Substitutions in a minibinder against an Acinetobacter Roadblock/LC7 protein

The target is a Roadblock/LC7 domain-containing protein from Acinetobacter.

Target sequence: MIGQFSRTAMVFIEKTLRECEQCIGFSGAALSSPDGLVLAMHGQISGDEAAACASSLFVESETALSYIGESEPRMMLLWTANKLLALHLLKNGSIFFVTSTEKNNFNAVLKFSLETSKKLDNALSIMG

Starting binder sequence: MDIEEALAMVRELEKDEDYIPILVFYEDDPDSGRWYILQMRYDPDDGRFLDVIIYDPDGEATEVTIPAR

Here is the predicted structure of the unmutated complex.
Amino acid sequence: MIGQFSRTAMVFIEKTLRECEQCIGFSGAALSSPDGLVLAMHGQISGDEAAACASSLFVESETALSYIGESEPRMMLLWTANKLLALHLLKNGSIFFVTSTEKNNFNAVLKFSLETSKKLDNALSIMG
Amino acid sequence: MDIEEALAMVRELEKDEDYIPILVFYEDDPDSGRWYILQMRYDPDDGRFLDVIIYDPDGEATEVTIPAR
Repeated sequence: MIGQFSRTAMVFIEKTLRECEQCIGFSGAALSSPDGLVLAMHGQISGDEAAACASSLFVESETALSYIGESEPRMMLLWTANKLLALHLLKNGSIFFVTSTEKNNFNAVLKFSLETSKKLDNALSIMG
Repeated sequence: MDIEEALAMVRELEKDEDYIPILVFYEDDPDSGRWYILQMRYDPDDGRFLDVIIYDPDGEATEVTIPAR
């Protein structure tokens, strides 16, 4: 069941994820639901595990931040042993993330992922 | 504290293997100064985070225990 996005939106999402190959050190990119379901992916990602982790990060972070009076965050950075992950919460509640082996030039990765997240937000709000 | 100082702090916090430091942002411009570092302890048995230490841009820490519900 792919009832969250139209066919046209899915084609745009898949094209946008492929364009993430332009990110320095690109390893993988994905769009997941808030429930941790992979909606689309490209590259070297264990999509189910990454989507579940991304969903947990945003949900638990919102819970923790609410104790100090903050709302849900819009984007996150985390480093694993081998990769940098940049995660973005979209307006429709889905989570876009890109992973990169470029851990040192993280500003370039973040700039790319932020611009890409804005493309997705803008297009999906129009298509939706 | 600016974003470069925040990233340096994340690098130091990474050394504690019990926690995962995550840099979170609220603005499209990371230089806005509105960010937090969440040092999150993950429970692989439950697939969820158990507690979080929240560091604000001034470096002040708040500890939060996340309920299991």

Every structure and binding effect described here is computed, not measured.

The outcome of Leu23Tyr, in the binder's first strand, is a predicted loss of binding. Leu23 makes a backbone hydrogen bond to target Leu77 and rests against the same residue. Tyrosine keeps the bond but lies against target Trp79 instead, while binder Val10 loses its contact there. The larger ring probably fits less neatly, and the starting sequence remains the working design.

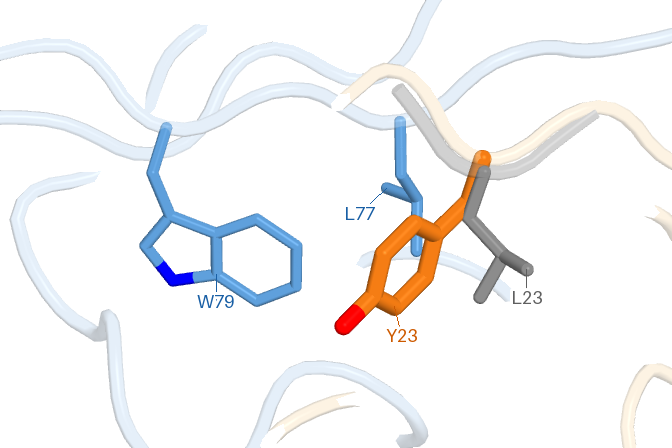
Leu23Tyr beside target Leu77 and Trp79, with the old side chain gray, the new one orange and target residues blue. Dashes in these pictures mark polar contacts in a single prediction; the discussion ignores those that don't recur across predictions.

As I read the prediction, Leu7Met in the binder's first helix is a non-event for binding. Methionine keeps leucine's contacts with target Trp79 and Phe106 and also reaches Leu77, while binder Asp28 loses its salt bridge to target Arg74. Either hydrophobic side chain seems to suit this aromatic patch. A tie is not carried forward, so leucine stays.

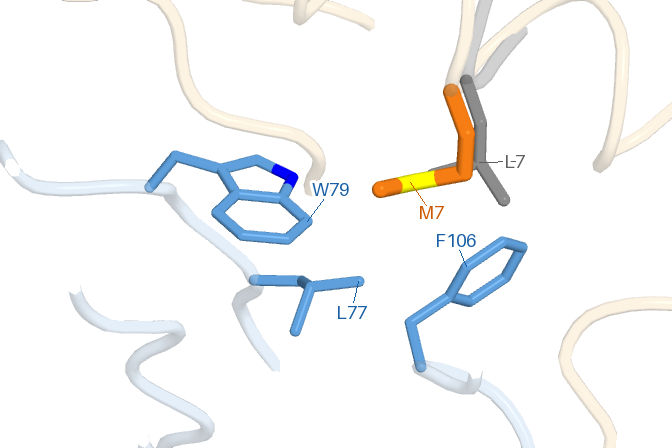
Leu7Met with target Leu77, Trp79 and Phe106.

Once Glu4Gln is introduced into the same helix, the modelled interaction is essentially unaltered. Glutamate hydrogen-bonds to target Asn107, whereas glutamine only grazes that residue and Phe106, so the bond appears to be worth little.

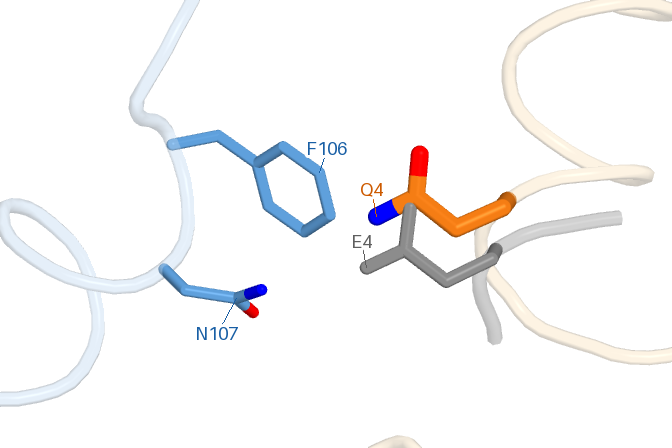
Glu4Gln with target Phe106 and Asn107.

If Glu14Arg is applied further along the binder's helix, binding is expected to stay flat. Arginine lies against target Trp79, which glutamate hardly reaches. Arginine often pairs well with an aromatic ring, but here it brings no net benefit.

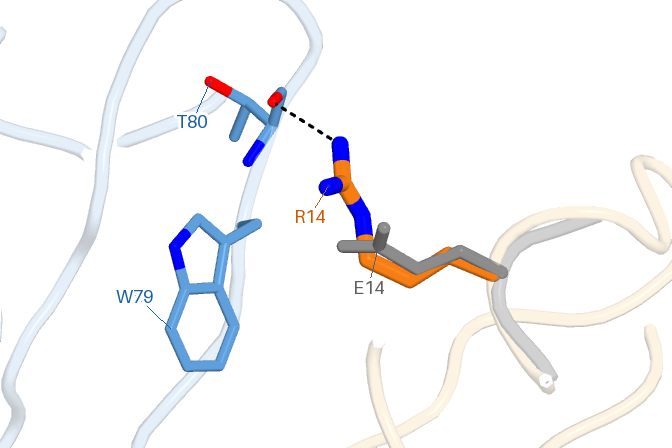
Glu14Arg with target Trp79 and Thr80.

The variant combining Ile54Glu and Ile66Gln, in the binder's third and fourth strands, shows reduced predicted binding and is dropped. Ile54 covers Ala64, Leu65 and Ile68 on a target helix, and glutamate keeps only Ile68. Binder residue 66 moves from target Glu60 to Ala64 and Tyr67. I suspect the cost lies in putting a charge against a hydrophobic surface, but neither substitution is tested alone.

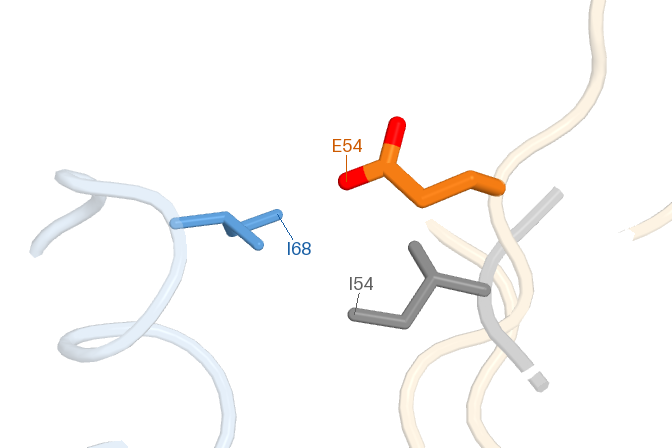
Ile54Glu with target Ile68, the old binder superimposed on the new pose.

For Arg11Lys, in the binder's helix, the computed verdict is neutral. Arginine only brushes target Trp79 and Lys103, and lysine brushes Trp79 alone. The charge is conserved and there is little contact to lose.

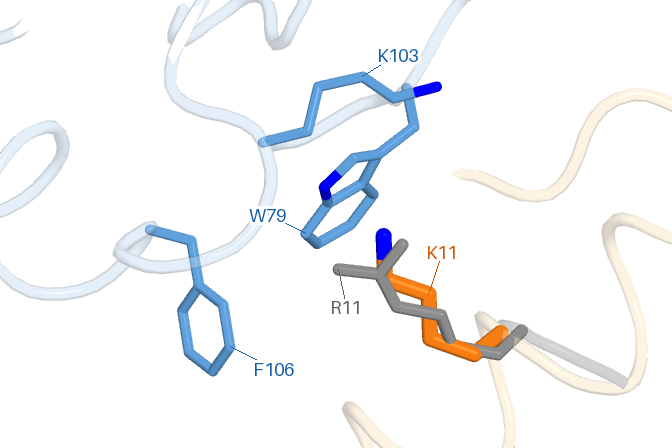
Arg11Lys with target Trp79, Lys103 and Phe106.

The outcome of Phe25Met, in the binder's first strand, is no real change in predicted binding. The backbone hydrogen bonds to target Arg74 and Met75 survive, as does the packing against Met75 and Leu77, and methionine also reaches target Leu110. The aromatic ring is apparently dispensable.

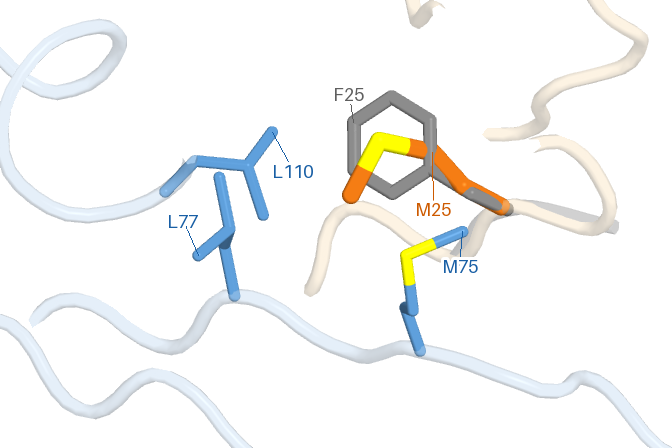
Phe25Met with target Met75, Leu77 and Leu110.

To my eye, Glu27Asp makes no real difference to modelled binding. This binder loop residue skims target Met75 in either form, so shortening it while keeping the charge changes little at the interface.

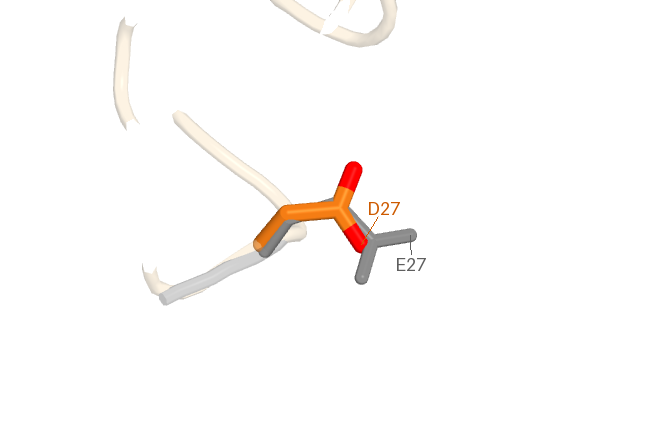
Glu27Asp, with no target residue near enough to draw.

Once Gly47Leu is placed in the binder's third strand, the predicted interaction persists much as before. Neither residue makes a lasting contact with the target, so the added hydrophobic bulk seems to find no partner.

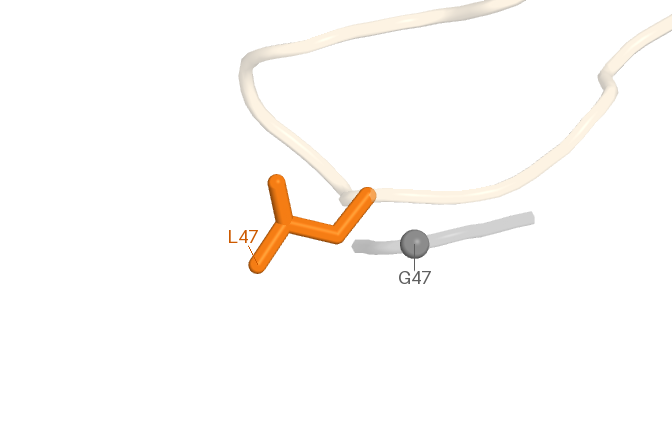
Gly47Leu, with no target residue close enough to show.

If Arg11Leu in the binder's helix and Ile66Tyr in its fourth strand are applied together, expected binding stays level. Leu11 remains at the margin, close to target Trp79 and Asn104. Tyr66 exchanges isoleucine's packing against target Glu60 for a hydrogen bond to that residue's backbone and a contact with Thr63. This may be an even trade, though the pairing hides the individual effects.

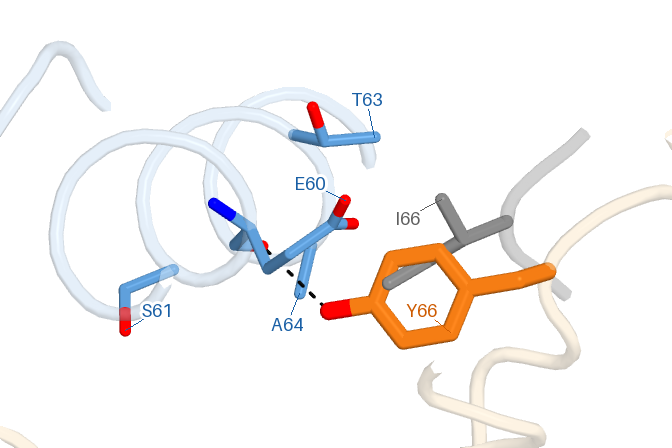
Ile66Tyr with target Glu60, Ser61, Thr63 and Ala64.

The Phe49Tyr variant shows about the same computed binding. The ring, on the binder's third strand, still sits against target Leu57 and Glu60 but leaves Ser56, and its new hydroxyl gains no hydrogen bond to the target. The working design is still the starting sequence.

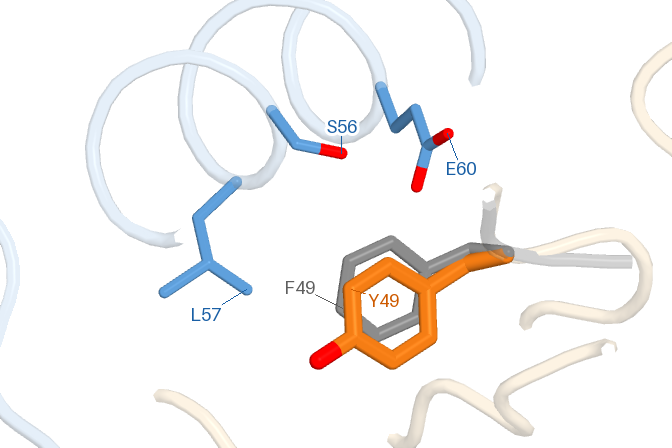
Phe49Tyr with target Ser56, Leu57 and Glu60.

For Tyr26Leu, in the loop after the binder's first strand, the verdict is a predicted gain. Tyrosine lies along the target loop from Glu70 to Pro73 and hydrogen-bonds to the backbone of Ser71, while leucine touches only Glu70. Elsewhere, binder Leu23 picks up target Trp79, and binder Asp28 loses its salt bridge to target Lys118. These mostly lost contacts do not explain the improvement; perhaps a smaller side chain lets the neighboring strand settle better. Leu26 enters the working design.

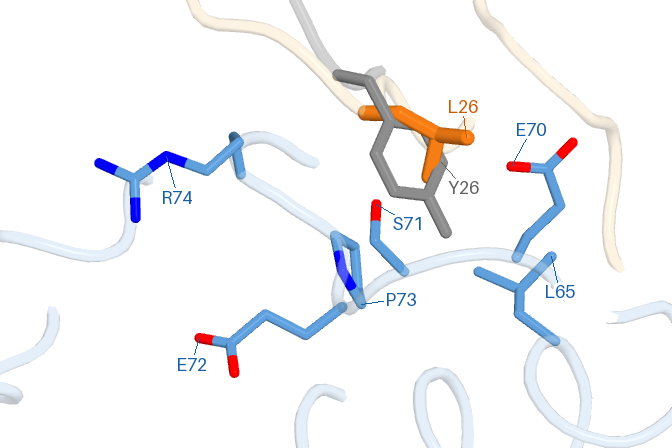
Tyr26Leu with target Leu65 and the stretch from Glu70 to Arg74.

The outcome of Val24Ala together with Leu26Ala is no real change in predicted binding from the new working design. In the binder's first strand, Ala24 keeps target Met76 but loses Pro73, and in the loop Ala26 still meets target Glu70. This tolerance suggests that the earlier gain owes more to removing tyrosine than to adding leucine. Val24 and Leu26 stay.

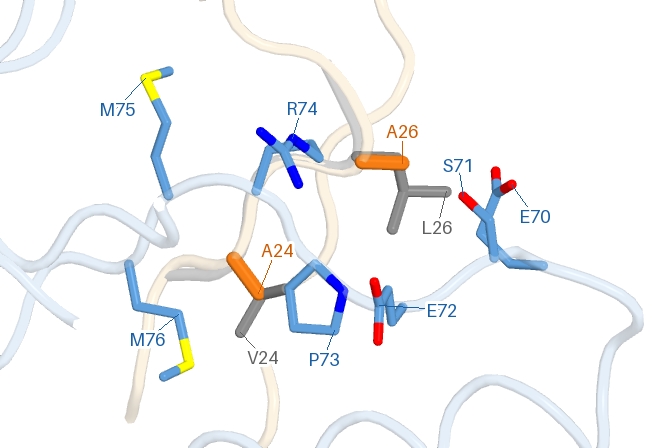
Val24Ala and Leu26Ala with target residues Glu70 through Met76.

The way I see it, Gly59Arg in the binder's fourth strand is neutral for modelled binding. Neither glycine nor arginine holds a contact with the target. Small shifts elsewhere, such as target Trp79 meeting binder Arg11 instead of Leu23, bring no net change, and the variant is set aside.

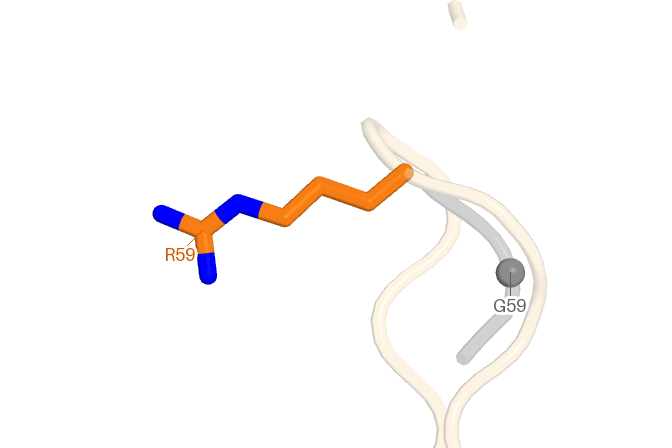
Gly59Arg, with the old binder superimposed on the new pose and no target residue near enough to draw.

Once Arg11Lys and Ile22Phe are introduced together, the computed interaction holds about steady. On the binder's first strand, Phe22 keeps isoleucine's contacts with target Leu57 and Met76 and adds Leu78. On the helix, Lys11 gives up the hydrogen bond that arginine makes to target Asn104 in the current working design. The effects could cancel or both be small, but there seems to be room for a ring at position 22.

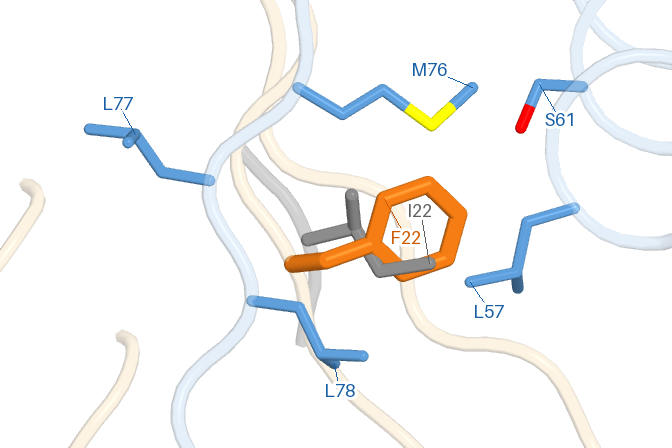
Ile22Phe with target Leu57, Ser61, Met76, Leu77 and Leu78.

If Phe25Asn and Gly59Arg are applied together, binding is predicted to go up. Binder Asn25 keeps the backbone hydrogen bonds to target Arg74 and Met75 and still lies against Met75, but loses phenylalanine's contacts with Leu77 and Leu110. Nearby, binder Leu26, Pro30 and Trp35 gain contacts with target Pro73, Leu114 and Met75, respectively, although the salt bridge from binder Arg34 to target Glu70 is among the losses. Arg59 still has no stable target contact and is neutral alone, which points to Asn25, possibly with help from its partner. The smaller residue may let the adjoining binder loop sit closer to the target. Both substitutions join the working design.

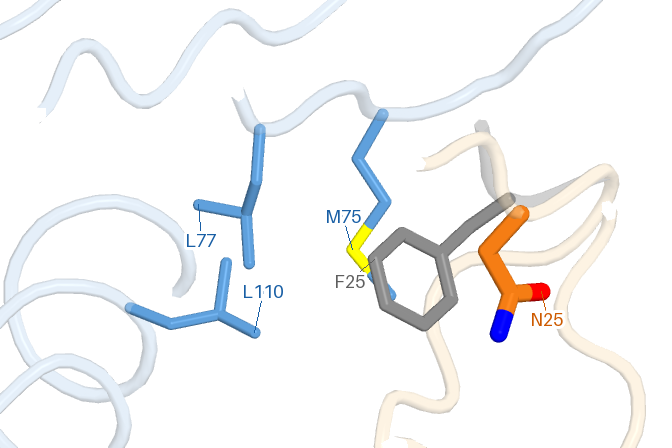
Phe25Asn with target Met75, Leu77 and Leu110.

The Leu7Met variant, made on this updated working design, shows essentially unchanged predicted binding. From the binder's helix, methionine covers target Trp79 and Phe106 just as leucine does. The two again look interchangeable, and leucine is retained.

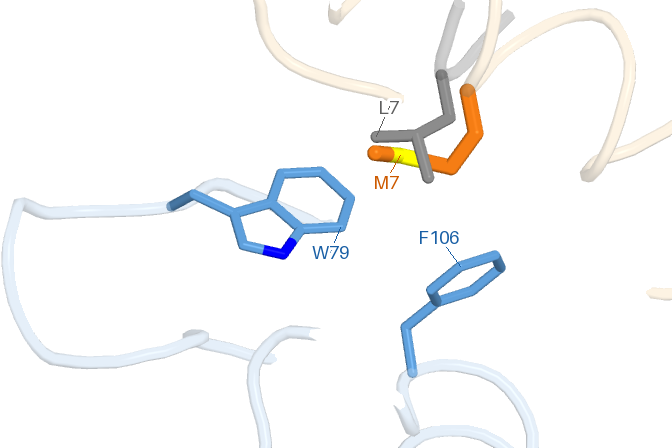
Leu7Met with target Trp79 and Phe106.

For Tyr36Asn, in the binder's second strand, the verdict is a large predicted loss. Tyrosine rests against target Leu65 and Glu70 and hydrogen-bonds to Glu70, whereas asparagine holds no contact at all. The salt bridge from binder Arg34 to target Glu70 returns without rescuing the variant. Tyrosine probably suits this spot because it offers both a ring for the leucine and a hydroxyl for the glutamate, while asparagine is too short to reach either. Tyr36 stays.

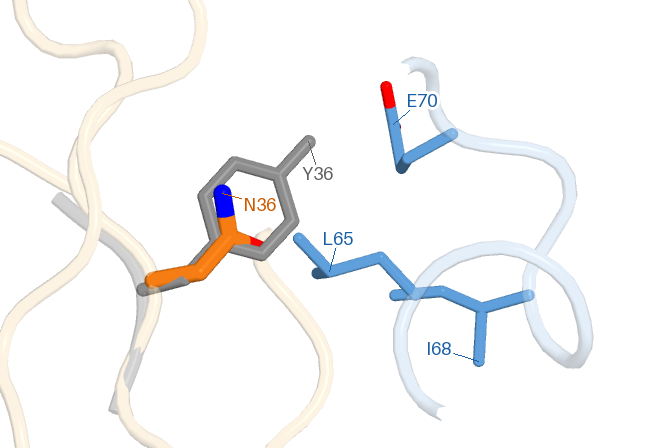
Tyr36Asn with target Leu65, Ile68 and Glu70.

The best design overall carries Phe25Asn, Tyr26Leu and Gly59Arg. It is predicted to bind far better than the starting sequence, and its interface is modelled with confidence.

Final binder sequence: MDIEEALAMVRELEKDEDYIPILVNLEDDPDSGRWYILQMRYDPDDGRFLDVIIYDPDREATEVTIPAR

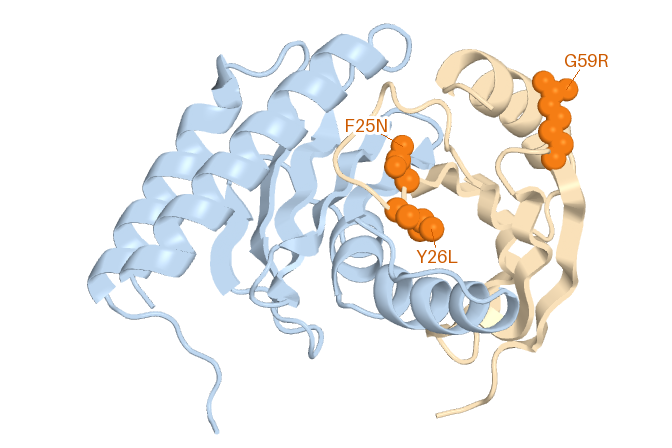
The whole final complex, with the target pale blue, the binder pale orange and the side chains that differ from the start as orange spheres.

The predictions favor a binder that pairs its first strand with the target's, through backbone hydrogen bonds from binder positions 23 and 25 to target Arg74, Met75 and Leu77, with hydrophobic packing around that pairing. Target Trp79 and Phe106 accept leucine or methionine at binder position 7. The target helix bearing Leu57, Ala64, Leu65 and Ile68 is covered by nonpolar binder residues including Ile22, Leu38, Phe49, Val52 and Ile54. The clearest side-chain preference is for tyrosine over asparagine at binder position 36, where it spans target Leu65 and Glu70.

At binder positions 25 and 26, the predictions favor something smaller than the starting aromatics, namely asparagine and leucine, and at 23 they prefer leucine to tyrosine. They argue against shortening Tyr36 and against making positions 54 and 66 polar together, and they offer little reward for the peripheral substitutions tried at binder positions 4, 11, 14, 27 and 47, or at 59 alone.